# Reshaping an antibody interface against a WGR domain protein

A methionine on a helix offers a flexible, nonpolar side chain amid the asparagines and serines of this binding site. The target is a WGR domain-containing protein from Desulfovibrionaceae, and the binder is an antibody Fv. However plausible they look, all structures and binding effects here are computed, not measured.

Target sequence: MQDDAASPGWYPANQLVSGPIIQRLDQYIPAVQNDPDFLLSLPQYPRIALESPSASGGKFWLGVAMETGISVRWGKLGTKGTVKHIPITQCKNKNPVLELKHRLQSKMNNGYNIIPHETVVP

Starting design: VH: EVQLVQSGAEVKKPGSSVKVSCKASGGTFKDYSISWVRQAPGQGLEWMGGIIIILGTANYAQKFQGRVTITADESTSTAYMELSSLRSEDTAVYYCARKSVVYTKDTPDFVSWGQGTLVTVSS VL: NFMLTQPHSVSESPGKTVTISCTRSSGSIGDVSVYWYQQRPGSAPTTVIYRFNKRPSGVPDRFSGSIDSSSNSASLTISGLKTEDEADYYCQSRDNPKKSWVFGGGTKLTVL

The predicted pose of the binder on its target:
Amino acid sequence: MQDDAASPGWYPANQLVSGPIIQRLDQYIPAVQNDPDFLLSLPQYPRIALESPSASGGKFWLGVAMETGISVRWGKLGTKGTVKHIPITQCKNKNPVLELKHRLQSKMNNGYNIIPHETVVP
Amino acid sequence: EVQLVQSGAEVKKPGSSVKVSCKASGGTFKDYSISWVRQAPGQGLEWMGGIIIILGTANYAQKFQGRVTITADESTSTAYMELSSLRSEDTAVYYCARKSVVYTKDTPDFVSWGQGTLVTVSS
Amino acid sequence: NFMLTQPHSVSESPGKTVTISCTRSSGSIGDVSVYWYQQRPGSAPTTVIYRFNKRPSGVPDRFSGSIDSSSNSASLTISGLKTEDEADYYCQSRDNPKKSWVFGGGTKLTVL
């Protein structure tokens, strides 16, 4: 069974959006290493919503960590964008949460900002 | 309501170092990046570098790479800029400025500036 | 590396409109954030435009920002000029490959 960033049921809440987001990812990284099914025990998969606004329309990036890997969705702000699943075998240390954190860091160093999920895609 | 308060003016000799502090109040310190910007007398603004607090990573302008170190202390909500091997041309007002990089519904994306710190480098 | 080029000075009468340009030498200015800052003599800068066209709370709506992709430039437009608008104005844009920011050279606005 797979959920991805395009799933409507996934968008309404992101408990990792606000100030402690890195701390929560850092807590989950060892938990996933110790229990491959840890993410299934959460009320929602951990997710990140990012934007980089600009006059040409700006860009968004969504990511969600699941037991099977990460699902990402990206594109021009205000569009549905492109969806892709990155399988766990392509995740850093085979850890979906570590992969999500790595991509968060890379995007923020490239001018993306963390945003509430409700401001990107309905 | 957001305020950045910088340390006081400094007079330094060539070859020494200066460390300027920037204490932030208002908002959640981790939600910002802090930039350091200098302005020599009669000149424009020059970006020196900055730190994304939540990542703990600093980036520097090429001109200052190797001479500038930018750090942050989350427990005191204070950012620091240290400039080494000072020369007379480093005489300037040094500003810290912060941008929101973690947005909430109530946190707009804009830049707040500190009051500036005059650093004078003279023999 | 790129430069942001602004006119050295502009002047206009109270009640009129002025536009300050900020031209980026390479890379699309429309693909990045653009900020505008006002600096009155002896004071720290303040932000008048963020995200290329947004105003912080407390900035009058007579300040506006825009992008012209054909000239690869940003513009700050101030309508209904007041004497208190006399200041230096700086644009700022991002260099994503270098993970850095670049300021324009600044424009002195005189209101006569």
């Amino acid at each position: 069974m797979q959920d991805d960033a395009a799933s409507p049921g996934w968008y309404p809440a992101n408990q990792l959006v606000s100030g402690p987001i890195i701390q929560r990812l850092d807590q989950y990284i060892p938990a996933v290493q110790n229990d491959p099914d840890f993410l299934l025990s959460l009320p929602q998969y951990p997710r990140i919503a990012l934007e980089s606004p600009s006059a040409s329309g700006g860009k968004f990036w969504l990511g969600v960590a699941m037991e099977t890997g990460i699902s990402v969705r990206w594109g021009k702000l205000g569009t549905k964008g492109t969806v892709k699943h990155i399988p766990i075998t392509q995740c850093k240390n085979k850890n979906p949460v570590l992969e999500l954190k790595h991509r968060l860091q890379s995007k923020m160093n490239n001018g993306y900002n963390i945003i509430p999920h409700e401001t990107v895609v309905p | 309501e957001v305020q950045l308060v910088q340390s006081g003016a400094e007079v330094k000799k060539p070859g020494s170092s200066v460390k300027v502090s920037c204490k932030a109040s208002g908002g959640t310190f981790k939600d910002y990046s802090i930039s350091w910007v200098r302005q020599a007398p009669g000149q424009g603004l020059e970006w020196m570098g900055g730190i994304i607090i939540i990542l703990g990573t600093a980036n520097y302008a090429q001109k200052f790479q190797g001479r500038v170190t930018i750090t942050a202390d989350e427990s005191t909500s204070t950012a620091y800029m240290e400039l080494s091997s000072l020369r007379s041309e480093d005489t300037a007002v040094y500003y810290c400025a912060r941008k929101s990089v973690v947005y909430t519904k109530d946190t707009p994306d804009f830049v707040s500036w500190g009051q500036g710190t005059l650093v004078t480098v003279s023999s | 590396n790129f430069m942001l080029t602004q006119p050295h000075s502009v002047s206009e009468s109270p009640g009129k409109t002025v536009t300050i340009s900020c031209t980026r030498s390479s890379g699309s200015i429309g693909d990045v954030s653009v900020y505008w800052y006002q600096q009155r003599p002896g004071s720290a800068p303040t932000t008048v435009i963020y995200r290329f066209n947004k105003r912080p709370s407390g900035v009058p709506d007579r300040f506006s920002g825009s992008i012209d992709s054909s000239s690869n430039s940003a513009s700050l437009t101030i309508s209904g000029l007041k004497t208190e608008d006399e200041a230096d104005y700086y644009c700022q844009s991002r260099d994503n490959p270098k993970k850095s920011w670049v300021f324009g050279g600044g424009t002195k606005l005189t209101v006569l």

Numbering runs sequentially along each chain, not by an antibody scheme. Binder residues carry VH or VL, and unprefixed residues belong to the target.

Initially, VH I52, VH I54, VH L55 and VH V101 surround the methionine, M108, while the CDR-H3 backbone hydrogen-bonds to that of I114. VL engages E51, the P53–S56 loop and N109–G111. Each round mutates the reference, meaning the best design so far.

## Round 1: VH L55H/T57H

Predicted binding is greatly reduced by this CDR-H2 pair. In the reference, VH L55 rests against Q105 and M108, while VH T57 grazes N109. The variant cannot be placed reliably on the target. Polar histidine may suit the methionine poorly, but neither mutation is tested alone. Both are discarded.

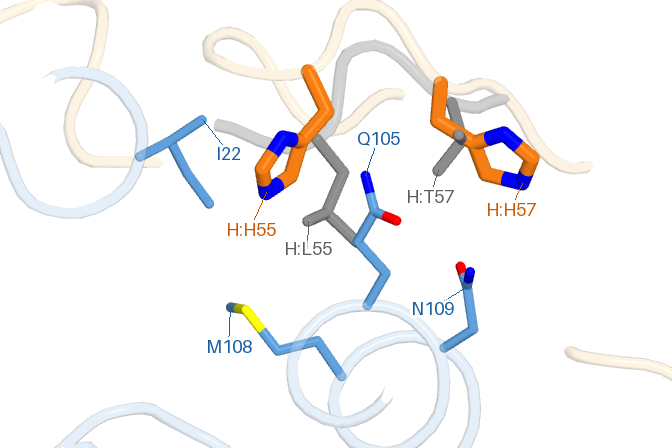
VH L55H/T57H is overlaid on the earlier pose near I22, Q105, M108 and N109, with old side chains gray, new ones orange and target residues blue. Dashes in these pictures mark polar contacts in a single prediction; some don't hold up in repeat predictions, and the text doesn't count them.

## Round 2: VH V102F

This CDR-H3 mutation makes predicted binding much weaker. The valine lies against I114, whereas the phenylalanine variant has no dependable pose. An aromatic ring probably needs more room than this position offers, and valine stays.

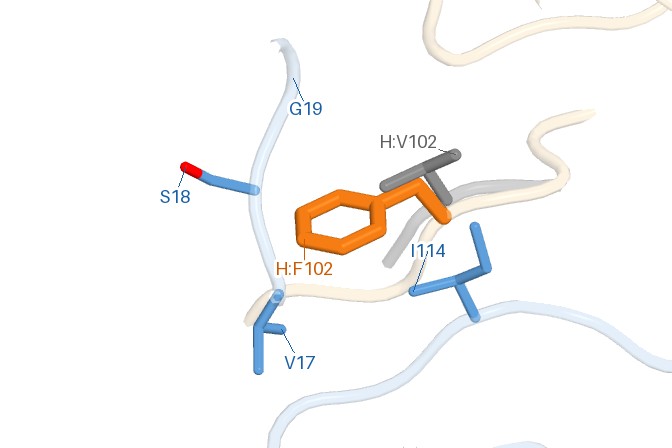
VH V102F is superimposed on the earlier pose beside V17, S18, G19 and I114.

## Round 3: VH K105D

Reversing this CDR-H3 charge sharply reduces predicted binding. Lysine lightly contacts P116 and E118; with aspartate, the pose shifts and the residue instead brushes R73 and P122. VH I52, VH I54 and VH L55 all lose their packing against M108. Repulsion from E118 may drive the movement. The mutation is dropped.

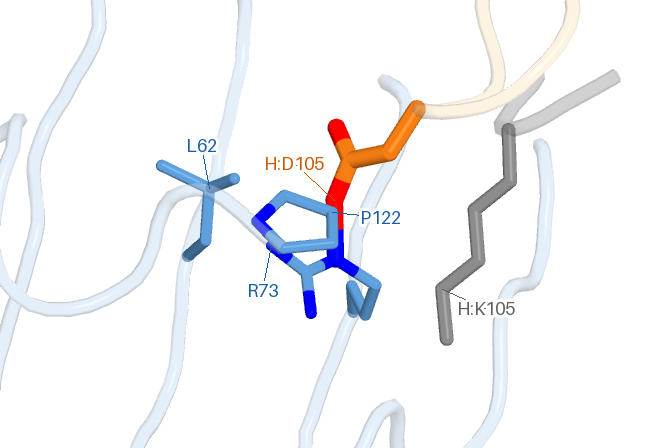
VH K105D appears with L62, R73 and P122, with the old binder overlaid on the new pose.

## Round 4: VH Y103L

Predicted binding is improved with leucine at this CDR-H3 position. It gives up tyrosine's hydrogen bond to N113 but preserves the packing against N113 and I115 and the backbone bond to I114. Meanwhile, VH K99 and VH D109 gain hydrogen bonds to N113. The smaller side chain plausibly lets these polar partners approach, so removing one bond can make room for others. The variant becomes the reference.

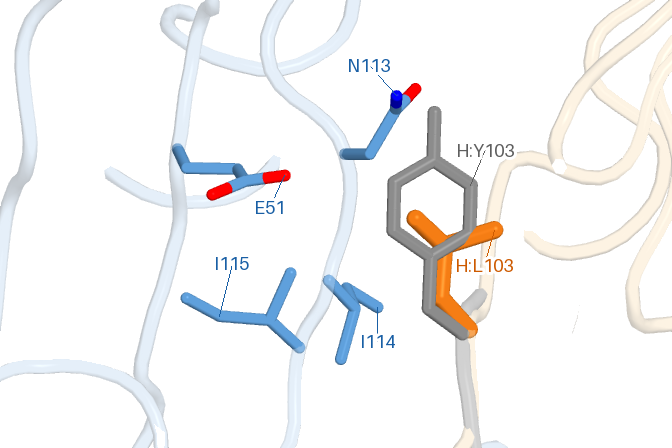
VH Y103L is shown with E51, N113, I114 and I115.

## Round 5: VH T104I and VL N96L

Together, these mutations leave predicted binding far weaker. In CDR-H3, VH T104I removes a faint contact with P116. In CDR-L3, leucine lies against N110 as asparagine does. Elsewhere, VL D31 loses its hydrogen bond to S56, and VL R94 its packing against G111. The nonpolar replacements may disturb how VL sits, although their effects cannot be separated. Neither is kept.

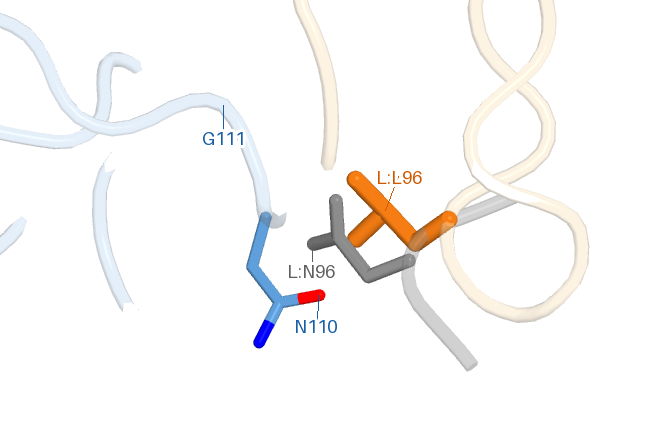
VL N96L is drawn beside N110 and G111.

## Round 6: VH N59L/V101F

A large reduction in predicted binding follows. VH N59 in CDR-H2 only skims N109, but VH V101 in CDR-H3 both contacts M108 and pairs its backbone with I114. The variant yields no trustworthy pose. Crowding by phenylalanine could upset both of valine's roles, though the leucine may contribute. The reference stands.

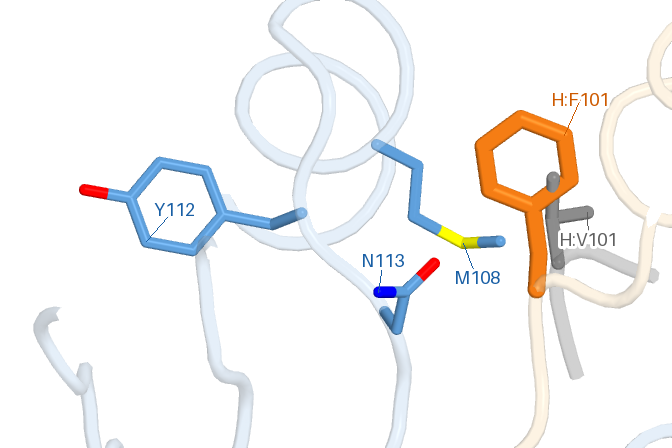
VH V101F appears with M108, Y112 and N113.

## Round 7: VH T57S and VL S33D

This pair gives stronger predicted binding. Before and after, the CDR-H2 residue grazes N109 and the CDR-L1 residue grazes P53. One mutation removes a methyl group and the other adds a negative charge, but the contacts do not explain the gain. Both enter the reference.

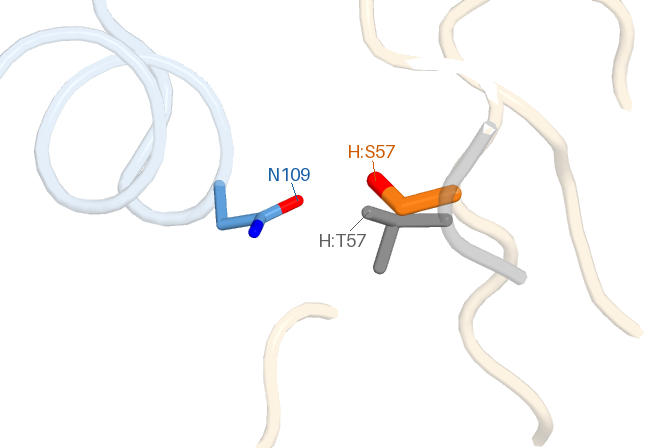
VH T57S is shown next to N109.

## Round 8: VH K105G and VL V32T

Predicted binding is essentially unchanged. In the current reference, VH K105 forms a salt bridge with E118, which glycine exchanges for a slight contact with P116. In CDR-L1, threonine brushes P53 and S54 just as valine does. Unless the mutations offset each other, the salt bridge seems dispensable, suggesting that round 3 suffers more from adding aspartate than from removing lysine. Neither mutation is retained.

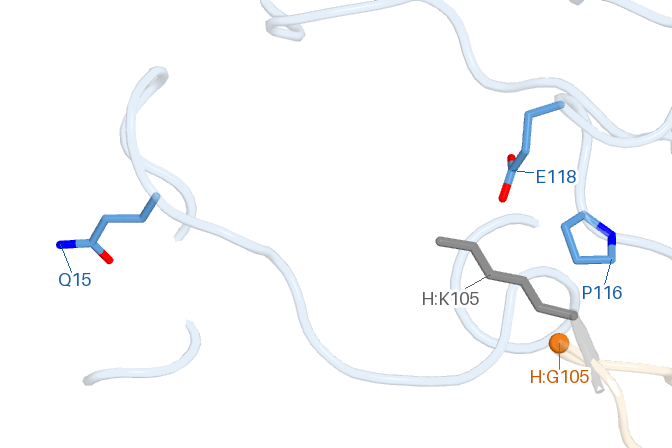
VH K105G is drawn with Q15, P116 and E118.

## Round 9: VH V101W and VL G30W

With two tryptophans, predicted binding is greatly reduced. One replaces the valine against M108. The other replaces a CDR-L1 glycine whose backbone hydrogen-bonds to S54, A55 and S56. No reliable pose emerges. Glycine permits close approach and unusual backbone angles, so a bulky ring could be disruptive there as well as beside M108. Both mutations are rejected.

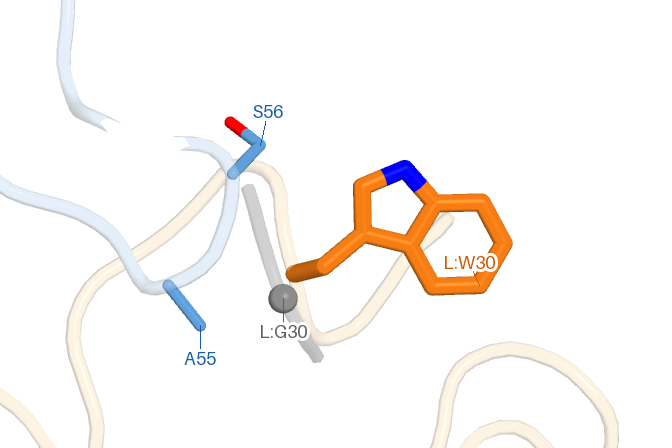
VL G30W appears beside A55 and S56.

## Round 10: VH T28S/V102S

Predicted binding is much weaker with these serines. The CDR-H1 position, VH 28, has no lasting target contact in either form. VH V102S trades packing against I114 for packing and a hydrogen bond with S18, and VH I54 loses its hold on M108. The new polar contact apparently cannot replace the nonpolar ones. With round 2, this suggests that both size and hydrophobicity matter at VH 102. The pair is set aside.

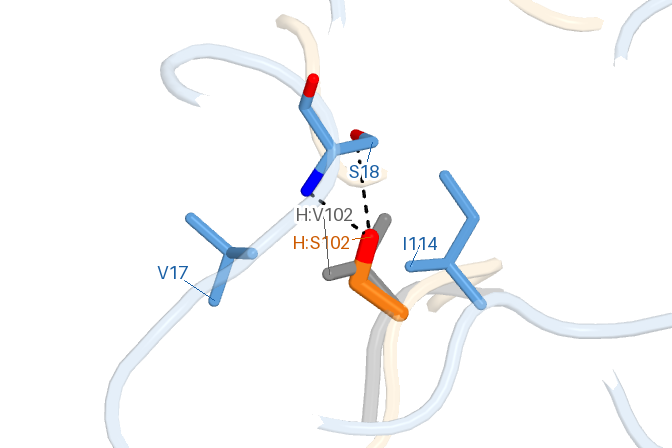
VH V102S is shown with V17, S18 and I114.

## Round 11: VH L55I/S100L

These mutations improve predicted binding. Isoleucine keeps leucine's contacts with Q105 and M108, while the CDR-H3 residue at VH 100 still only brushes N113. Nearby, VH S57 gains a hydrogen bond to N109. Isoleucine branches closer to the backbone and may adjust CDR-H2 favorably, or the new leucine may steady CDR-H3. Neither can be credited alone, and both are carried forward.

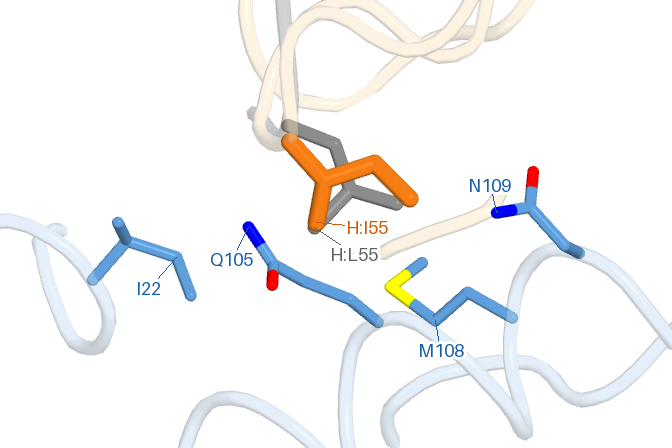
VH L55I is drawn among I22, Q105, M108 and N109.

## Round 12: VL R51K/R94Y

Replacing these arginines reduces predicted binding. In CDR-L2, lysine still lies against P53 but loses the salt bridge to E51. In CDR-L3, tyrosine keeps a hydrogen bond to the N109 backbone, while its packing moves from G111 to N110. Lysine may lack the reach that E51 requires despite matching arginine's charge, though the tyrosine could also be responsible. Both arginines stay.

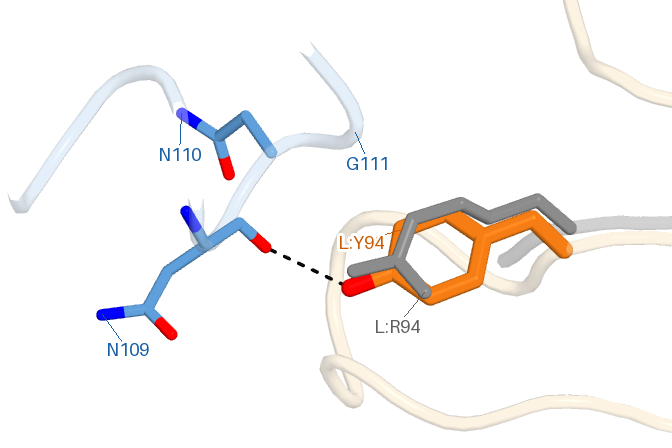
VL R94Y appears with N109, N110 and G111.

## Round 13: VH T104S and VL N96D

Predicted binding remains about the same. Serine, like threonine, grazes P116. VL N96 by now only skims N110 and G111, and aspartate retains the light contact with N110. Compared with round 5, these peripheral positions seem to accept a small polar pair more readily than a hydrophobic one. The reference is retained.

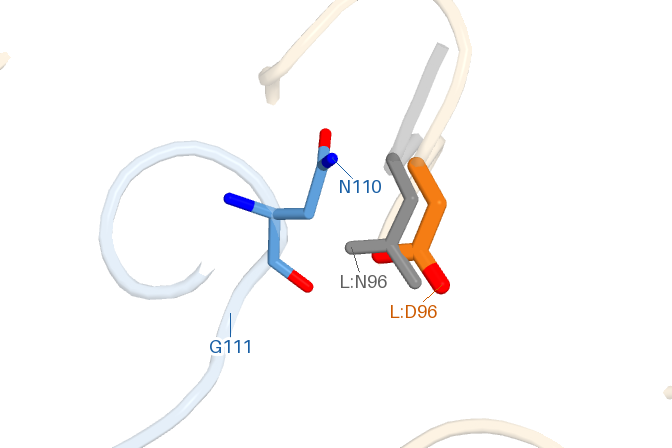
VL N96D is shown beside N110 and G111.

## Round 14: VH V101F and VL R94H

This combination makes predicted binding far weaker. It alters both the valine linking M108 with I114 and the arginine contacting N109 and G111, and the resulting pose is uncertain. Histidine may be too short to replace arginine. Every variant with an aromatic residue at VH 101 fares similarly, which suggests crowding, although each carries a second mutation. Neither change is adopted.

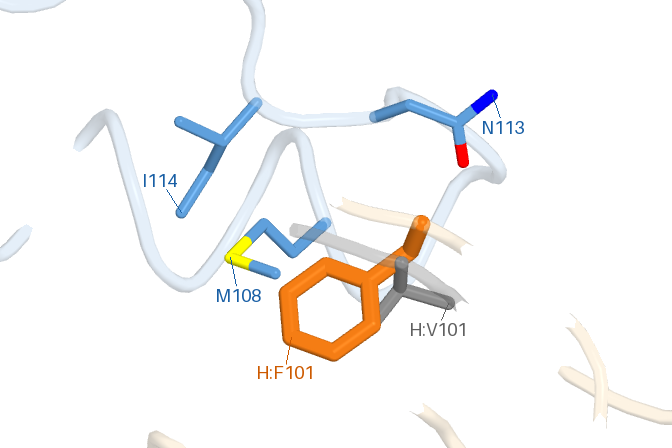
VH V101F is drawn with M108, N113 and I114.

## The resulting design

The best design comes from round 11 and carries VH L55I/T57S/S100L/Y103L and VL S33D. Its predicted binding is much stronger than that of the starting design, and its interface is modelled with confidence.

Final sequence: VH: EVQLVQSGAEVKKPGSSVKVSCKASGGTFKDYSISWVRQAPGQGLEWMGGIIIIIGSANYAQKFQGRVTITADESTSTAYMELSSLRSEDTAVYYCARKLVVLTKDTPDFVSWGQGTLVTVSS VL: NFMLTQPHSVSESPGKTVTISCTRSSGSIGDVDVYWYQQRPGSAPTTVIYRFNKRPSGVPDRFSGSIDSSSNSASLTISGLKTEDEADYYCQSRDNPKKSWVFGGGTKLTVL

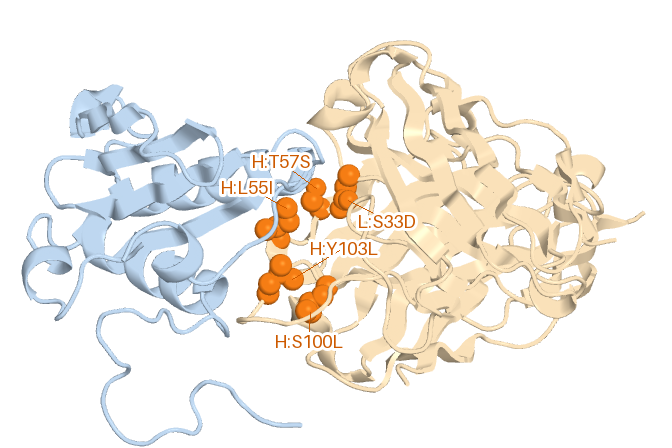
The final complex shows the target in pale blue, the binder in pale orange and the side chains that differ from the start as orange spheres.

## What this target wants from a binder

The predictions favor aliphatic side chains around M108: isoleucines at VH 52, VH 54 and VH 55, and valine at VH 101. Along N113–I115, they favor valine at VH 102 and leucine at VH 103, with the backbones of VH 101 and VH 103 bonded to I114.

Polar partners border this core. VH S57 and VH N59 bond to N109, VH K99 to N113, and VL R94 to the N109 backbone. VL R51 pairs with E51, while VL G30 and VL D31 hold the S54–S56 loop, backed by packing from VL F52 and VL I67.

The clearest things to avoid, each tested alone, are phenylalanine at VH 102 and aspartate at VH 105. Paired mutations also argue, less directly, against aromatics at VH 101 or VL 30, serine at VH 102, histidines at VH 55 and VH 57, hydrophobic residues at VH 104 and VL 96, and replacing the two VL interface arginines. Overall, the predictions favor modest changes of shape that preserve the nonpolar packing and backbone hydrogen bonds.